# Substitutions in a minibinder against a DUF4426 protein

A phenylalanine lies on a β-strand of the target, a DUF4426 domain-containing protein from Gammaproteobacteria. An 80-residue minibinder lays its first helix across it.

Target: MKYLWASLLLLLSTSVLAQIDQPKEITTSKQFGAYTLHYNVFNSTDIPAKVAQAYKLVRGKDRALVNISLTKTDHGATSLGLPAKVSGKTRNLMQQSQTLKFIEVNEGTAVYYLAPFVFNNEEVLHFDIQVQYGDERPFAVTFSRTLYTDR

Starting binder: NDDDDDSEEQKKKDKASALRLSVLLIQLNQMIEANNPAEEIEDVFARAEAILARSSPKIRKEYQKEYDKLLKMYEAKLAQ

Backbone model:
Amino acid sequence: MKYLWASLLLLLSTSVLAQIDQPKEITTSKQFGAYTLHYNVFNSTDIPAKVAQAYKLVRGKDRALVNISLTKTDHGATSLGLPAKVSGKTRNLMQQSQTLKFIEVNEGTAVYYLAPFVFNNEEVLHFDIQVQYGDERPFAVTFSRTLYTDR
Amino acid sequence: NDDDDDSEEQKKKDKASALRLSVLLIQLNQMIEANNPAEEIEDVFARAEAILARSSPKIRKEYQKEYDKLLKMYEAKLAQ
């Protein structure tokens, strides 16, 4: 015997660690009734080179992609990505903006949208995305991401 | 004979599957590291699994290992 007060010290240490910020979840979707708008941002270098070449996507440490897809949930069943009109822009904290030019990726039964953009290391970018599906009101999402160049 | 199955149609399907799987697996890695809600992460896993299940053997060989690695990483986080 024993580690009883050592165990108590360990519990005190966990209380100190509880003050450290947990990794903050990223928001990757927004629900609009039965529809869900999915969005994701990633560095172009995360795409394998042969895949990027096949889609004529430029890989570079200062280039990233935003991915948009729209799904509908009906009676507990969620659709694959739906075709839609997707538009948007990104802007930095200096209000310098880029229009996002989305390409449609159609794999036969599902579609989603990718748009390239450029960034500077550690830049915070704000995204304004609109999605028009049929006669629905446009679905709009705003979000921000901090981008880092490939190491 | 079997070379007819390497048609432009099959190459187009493989190309689309490769891009979609690449994007979904990137998204999974980000969501797991960011501790997103389990429902969101599991939805993306299900979408990736569905694509793998209907993909050609070539595509499954290229992407199944990374899918399994991400699933193991996620399950390890759930066990904490």

All structures and effects on binding are computed, not measured. Each trial alters the current lead, initially the starting binder, and is compared with it. Substitutions are carried forward only where stated.

## Trial 1: Q27D/I51N

What does one substitution in each of the first two helices do?

Prediction: Binding is about unchanged. Asp27 keeps Gln27's contact with target Asn40 and adds a hydrogen bond. Asn51, like Ile51, only grazes target Glu107.

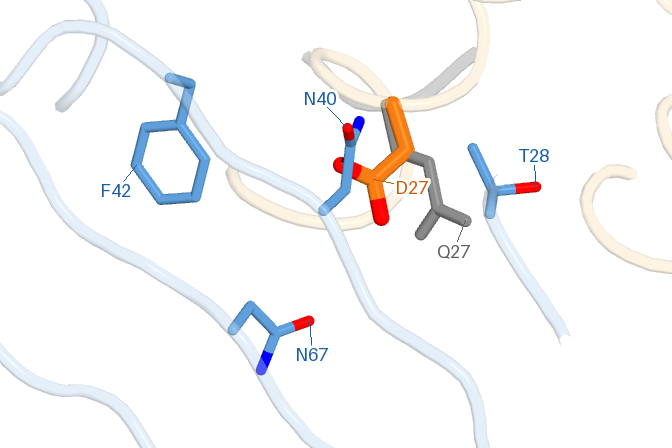
Q27D near target Asn40 and Phe42, with the old side chain gray, the new orange and target residues blue. Throughout, dashed lines are the polar contacts of just the one model drawn; a bond that most other predictions lack is treated as absent in the text.

## Trial 2: M31F

How does a ring fare late in helix 1?

Prediction: The variant binds more weakly. Phe31 rests against target Thr28, which Met31 only brushes, but binder Ala34 loses target Glu25 and Ile26. The rigid ring may crowd this loop.

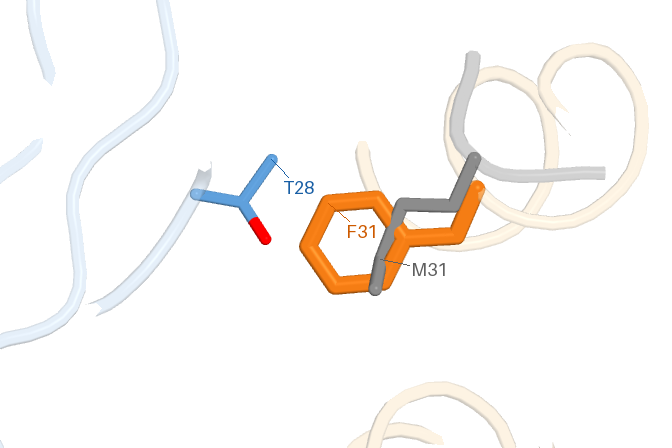
M31F beside target Thr28.

## Trial 3: K15E

What if a charge in helix 1 is reversed?

Prediction: Affinity hardly moves. Glu15 still touches target Ala54, but lacks Lys15's hydrogen bond to that residue's backbone and its contact with target Tyr55. Binder Arg20's salt bridge to target Glu107 also goes, suggesting these links are dispensable.

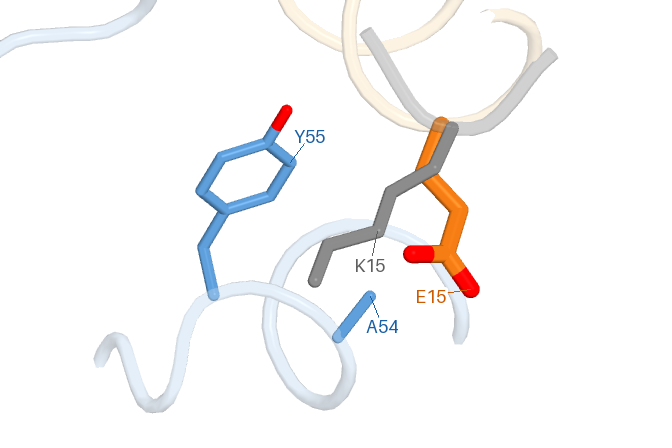
K15E beside target Ala54 and Tyr55.

## Trial 4: Q30E

What happens when an amide in helix 1 becomes an acid?

Prediction: This design binds much more weakly. Gln30 hydrogen-bonds to target Asn40 and the backbone of target Val41. Glu30 loses both bonds and sits near target Asp46. A carboxylate cannot donate hydrogen bonds, and the like charges probably repel.

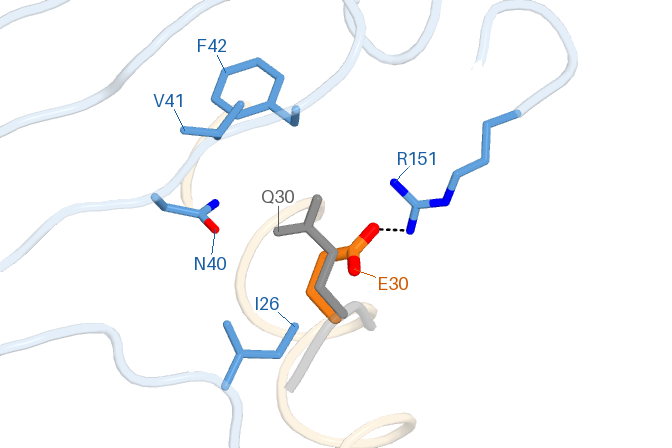
Q30E with target Asn40, Val41 and Phe42.

## Trial 5: L19F/I51V

What comes of enlarging one hydrophobic residue and shrinking another?

Prediction: Binding stays similar. Phe19 meets the same target residues as Leu19: Val51, Tyr55, Val105 and Leu114. Val51 of the binder makes no lasting contact. The backbone hydrogen bonds of binder Ala16 and Arg20 to target tyrosines disappear.

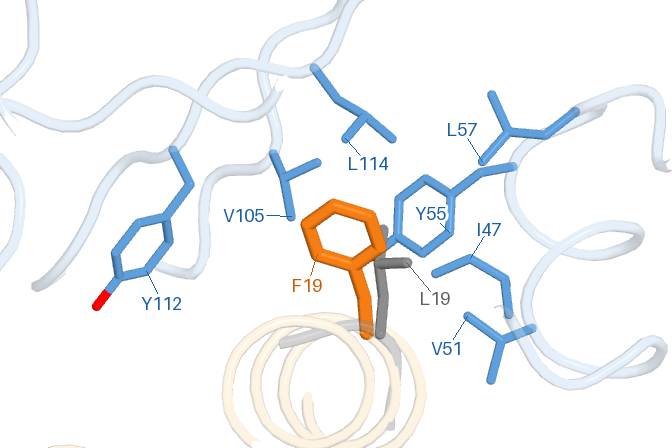
L19F among target Val51, Tyr55, Val105 and Leu114.

## Trial 6: S22V/V23I

How do two larger nonpolar residues fare midway along helix 1?

Prediction: The pair binds more tightly and becomes the current lead. Val22 nestles against target Ile47 and Pro48, which Ser22 only skims. Ile23 keeps Val23's contacts with target Phe42 and Asn67 and also reaches target Tyr112 and Leu114. Burying more nonpolar surface probably helps, though neither substitution is tested alone.

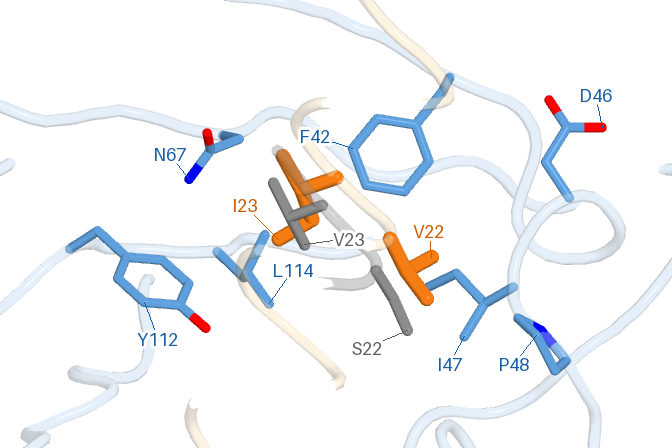
S22V/V23I with target Phe42, Ile47, Pro48, Tyr112 and Leu114.

## Trial 7: Q30D/A38V

What about a short acid in helix 1 with valine in helix 2?

Prediction: Binding is far weaker. Asp30 hardly reaches target Asn40 and Val41, losing Gln30's hydrogen bonds, and the binder shifts. Position 38 has no steady target contact before or after, making Asp30 the likelier cause.

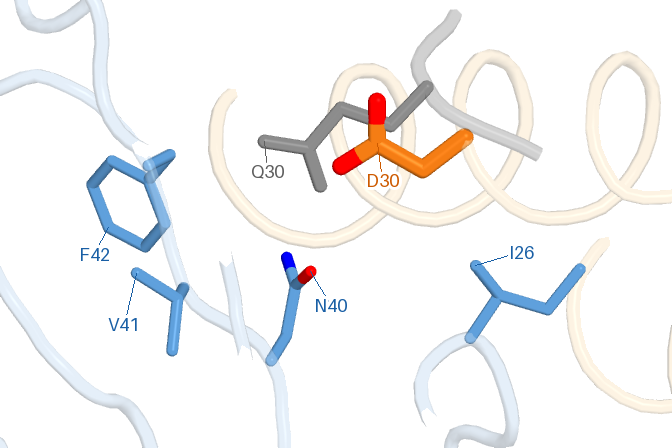
Q30D near target Asn40 and Val41.

## Trial 8: I23D/R47Q

What follows from adding an acid to helix 1 and removing a base from helix 2?

Prediction: Affinity drops sharply. Asp23 hydrogen-bonds to target Asn40 and Asn67 but gives up Ile23's contacts with target Tyr112 and Leu114. Gln47 loses Arg47's faint contact with target His38. Burying a charge beside target Phe42 plausibly costs more than the new bonds return.

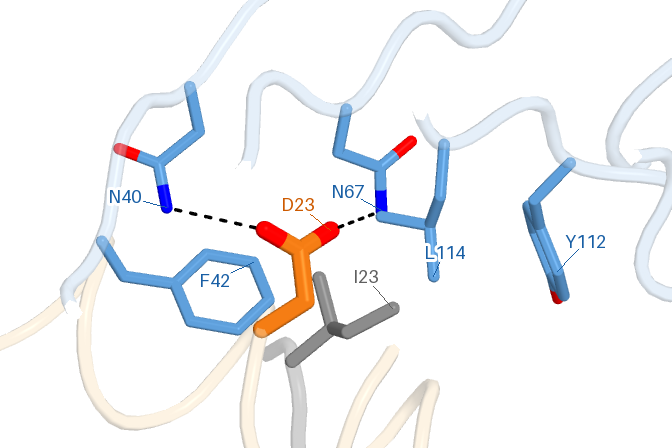
I23D among target Asn40, Phe42, Asn67, Tyr112 and Leu114.

## Trial 9: A34P

What does proline do at the end of helix 1?

Prediction: The design binds much more weakly. Ala34 lies against target Glu25, whereas Pro34 holds no contact, and binder Met31 loses target Ile26. Proline lacks a backbone NH and may distort the helix end.

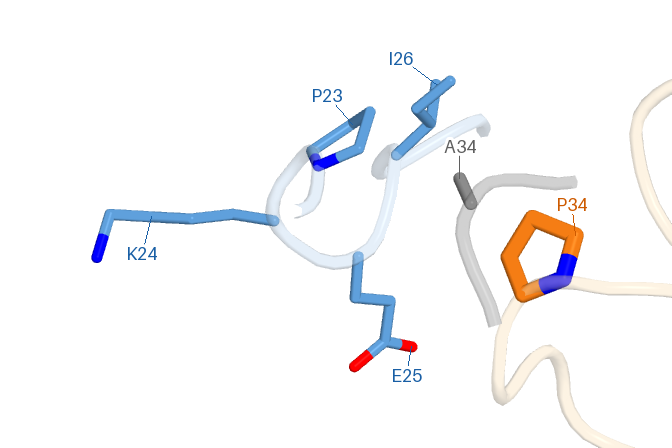
A34P near target Glu25 and Ile26.

## Trial 10: M31L

How does leucine compare with methionine here?

Prediction: The two bind about equally. Leu31 keeps Met31's contact with target Ile26 but leaves target Thr28, which now hydrogen-bonds to binder Glu40. An aliphatic side chain seems easier to accommodate than the earlier ring.

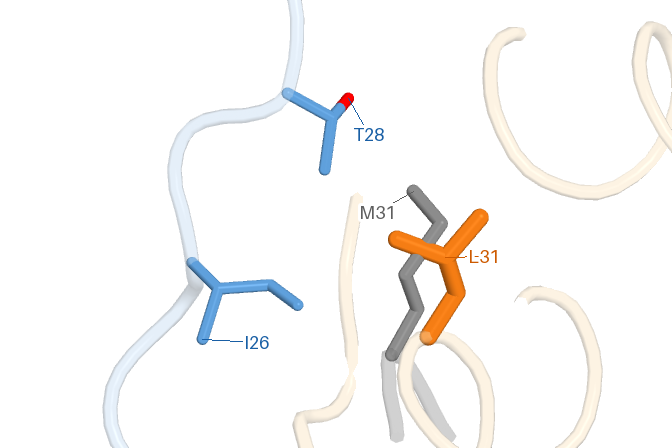
M31L beside target Ile26 and Thr28.

## Trial 11: R20I

What if isoleucine replaces an arginine in helix 1?

Prediction: This variant binds more tightly and becomes the current lead. Arg20's salt bridge to target Glu107 and backbone hydrogen bond to target Tyr112 go. Ile20 still touches both residues and adds target Val105. Binder Leu24 gains target Tyr112, while binder Leu19 and Ile23 lose it, and binder Arg47 engages target His38 and Leu80. Nonpolar packing apparently outweighs the ion pair.

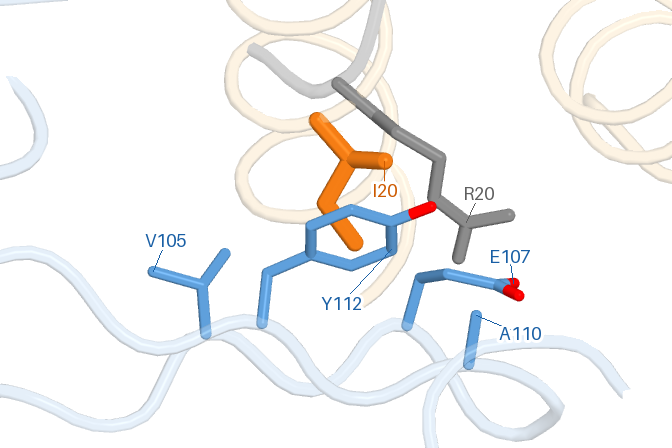
R20I with target Val105, Glu107 and Tyr112.

## Trial 12: R47Q

What does this helix 2 substitution do alone?

Prediction: Binding is essentially unchanged. Gln47 keeps Arg47's contact with target Leu80 and trades its hydrogen bond to target His38 for one to target Tyr112. This points to Asp23 as the problem in trial 8, although the lead has since changed.

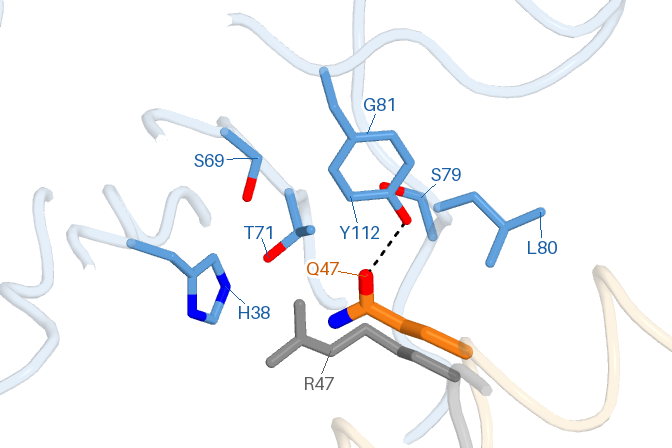
R47Q with target His38, Leu80 and Tyr112.

## Trial 13: E33K/N36S

What about altering late helix 1 and the following loop?

Prediction: Affinity stays about level. Neither Glu33 nor Lys33 holds a target contact. Asn36 rests on target Glu25, while the smaller Ser36 only brushes target Ile26, so that contact appears to matter little.

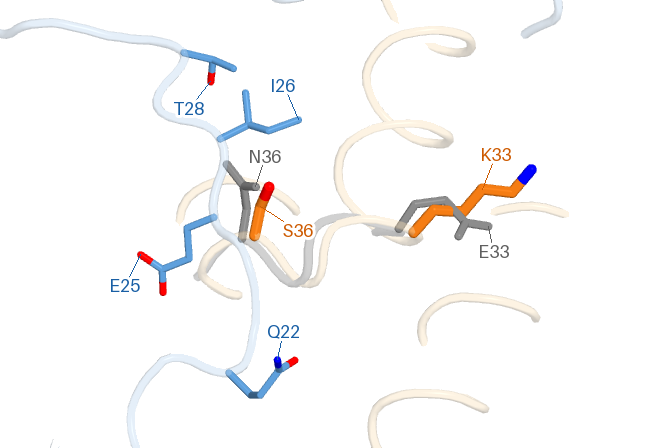
E33K/N36S near target Glu25 and Ile26.

## Trial 14: Q27T

How does a shorter polar residue fare in helix 1?

Prediction: It binds about as tightly. Thr27 keeps Gln27's contact with target Asn40 and adds a hydrogen bond. As with Asp27, the bond brings no evident gain, perhaps because it merely replaces one to water.

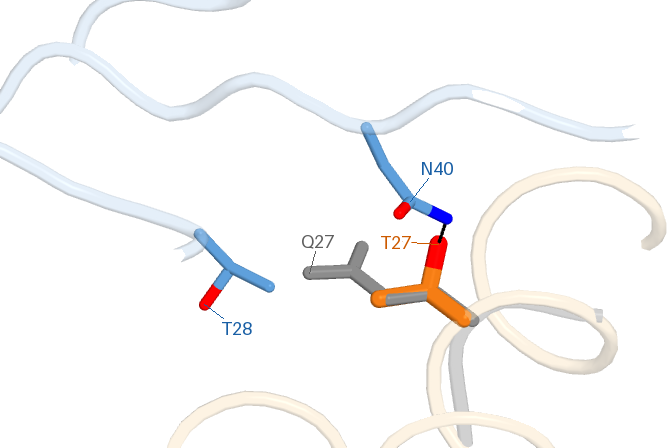
Q27T with target Thr28 and Asn40.

## Trial 15: S7T/E33K

What happens with substitutions toward both ends of helix 1?

Prediction: No real change in binding results. Neither position steadily touches the target before or after, which likely explains the indifference.

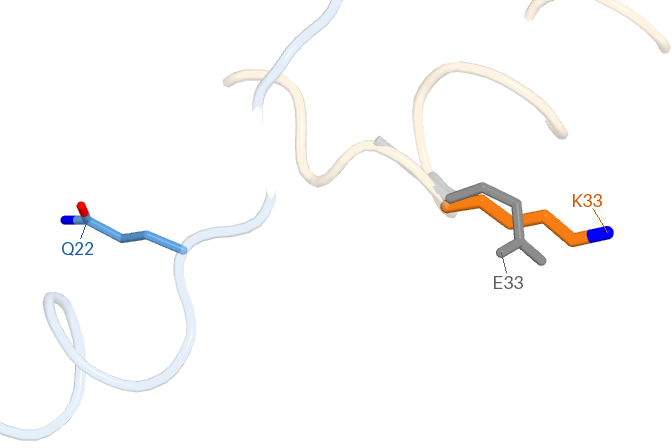
E33K near target Gln22.

## Trial 16: Q27R/Q30F

What if two glutamines in helix 1 become bulkier?

Prediction: The pair binds more weakly. Arg27 retains Gln27's contact with target Asn40 and adds hydrogen bonds to target Thr28 and His38. Phe30 leans on target Ile26 and Thr28 but cannot make Gln30's hydrogen bonds. Their loss is the likely cause, though Arg27 could contribute.

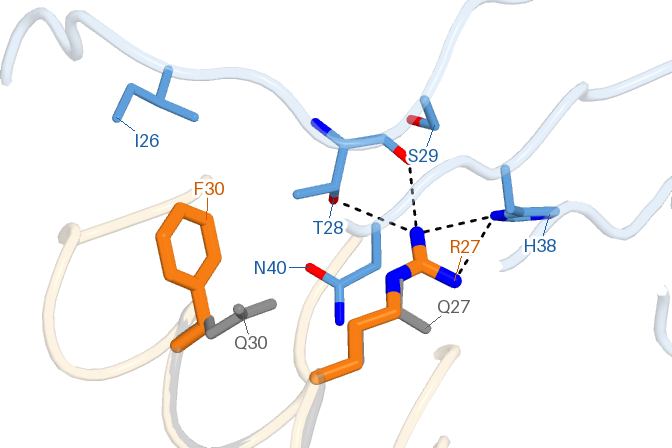
Q27R/Q30F with target Ile26, Thr28, His38 and Asn40, the old binder laid onto the new pose.

## Trial 17: A16Y

How does tyrosine fare in place of a helix 1 alanine?

Prediction: Binding weakens. Ala16 touches target Glu107 and hydrogen-bonds through its backbone to target Tyr55. Tyr16 spreads over target Tyr55, Val105, Asn106 and Glu107 but loses that bond. Since trial 5 loses it harmlessly, crowding by the ring may matter more.

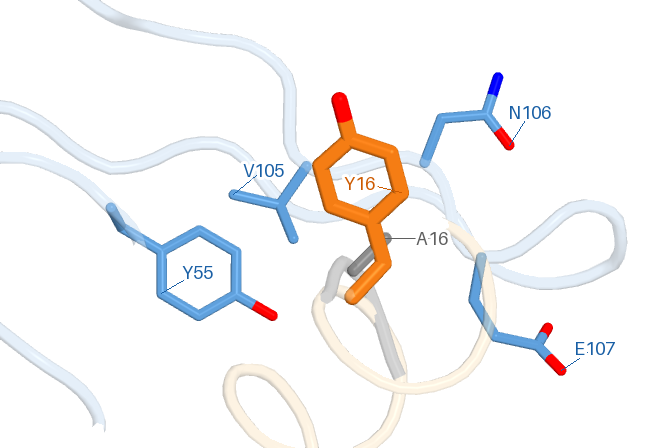
A16Y among target Tyr55, Val105, Asn106 and Glu107.

## The resulting design

The best design carries R20I/S22V/V23I. It is predicted to bind much more tightly than the starting binder, with a confidently modelled interface.

Final binder: NDDDDDSEEQKKKDKASALILVILLIQLNQMIEANNPAEEIEDVFARAEAILARSSPKIRKEYQKEYDKLLKMYEAKLAQ

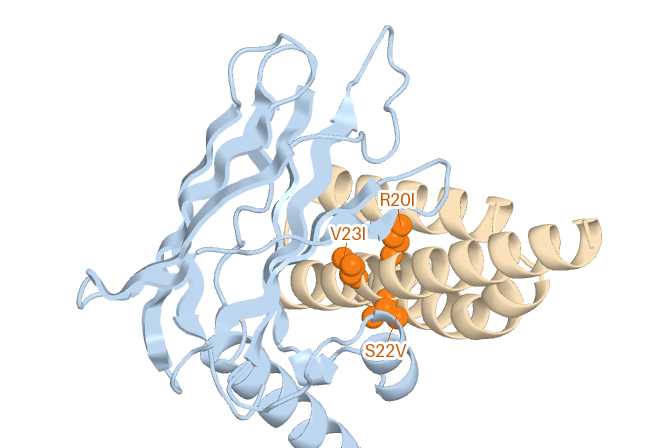
The final complex, with the target pale blue, the binder pale orange and the substituted side chains as orange spheres.

## What this target wants

The predictions favor a nonpolar face on helix 1. Binder Leu19 and Ile20 cover the patch around target Tyr55, Val105 and Tyr112. Binder Val22 meets target Ile47 and Pro48, and binder Ile23 covers target Phe42 and Leu114. Branched aliphatic side chains suit these positions, and phenylalanine appears tolerated at 19.

They also favor keeping binder Gln30, whose amide reaches target Asn40 and the backbone of target Val41. Every variant replacing it is predicted to bind more weakly. Binder positions 15, 27, 33, 36 and 47 accept other polar residues.

The predictions argue against acids at binder positions 23 and 30, aromatic rings at 16 and 31, and proline at 34. Extra hydrogen bonds alone do not reliably improve predicted binding.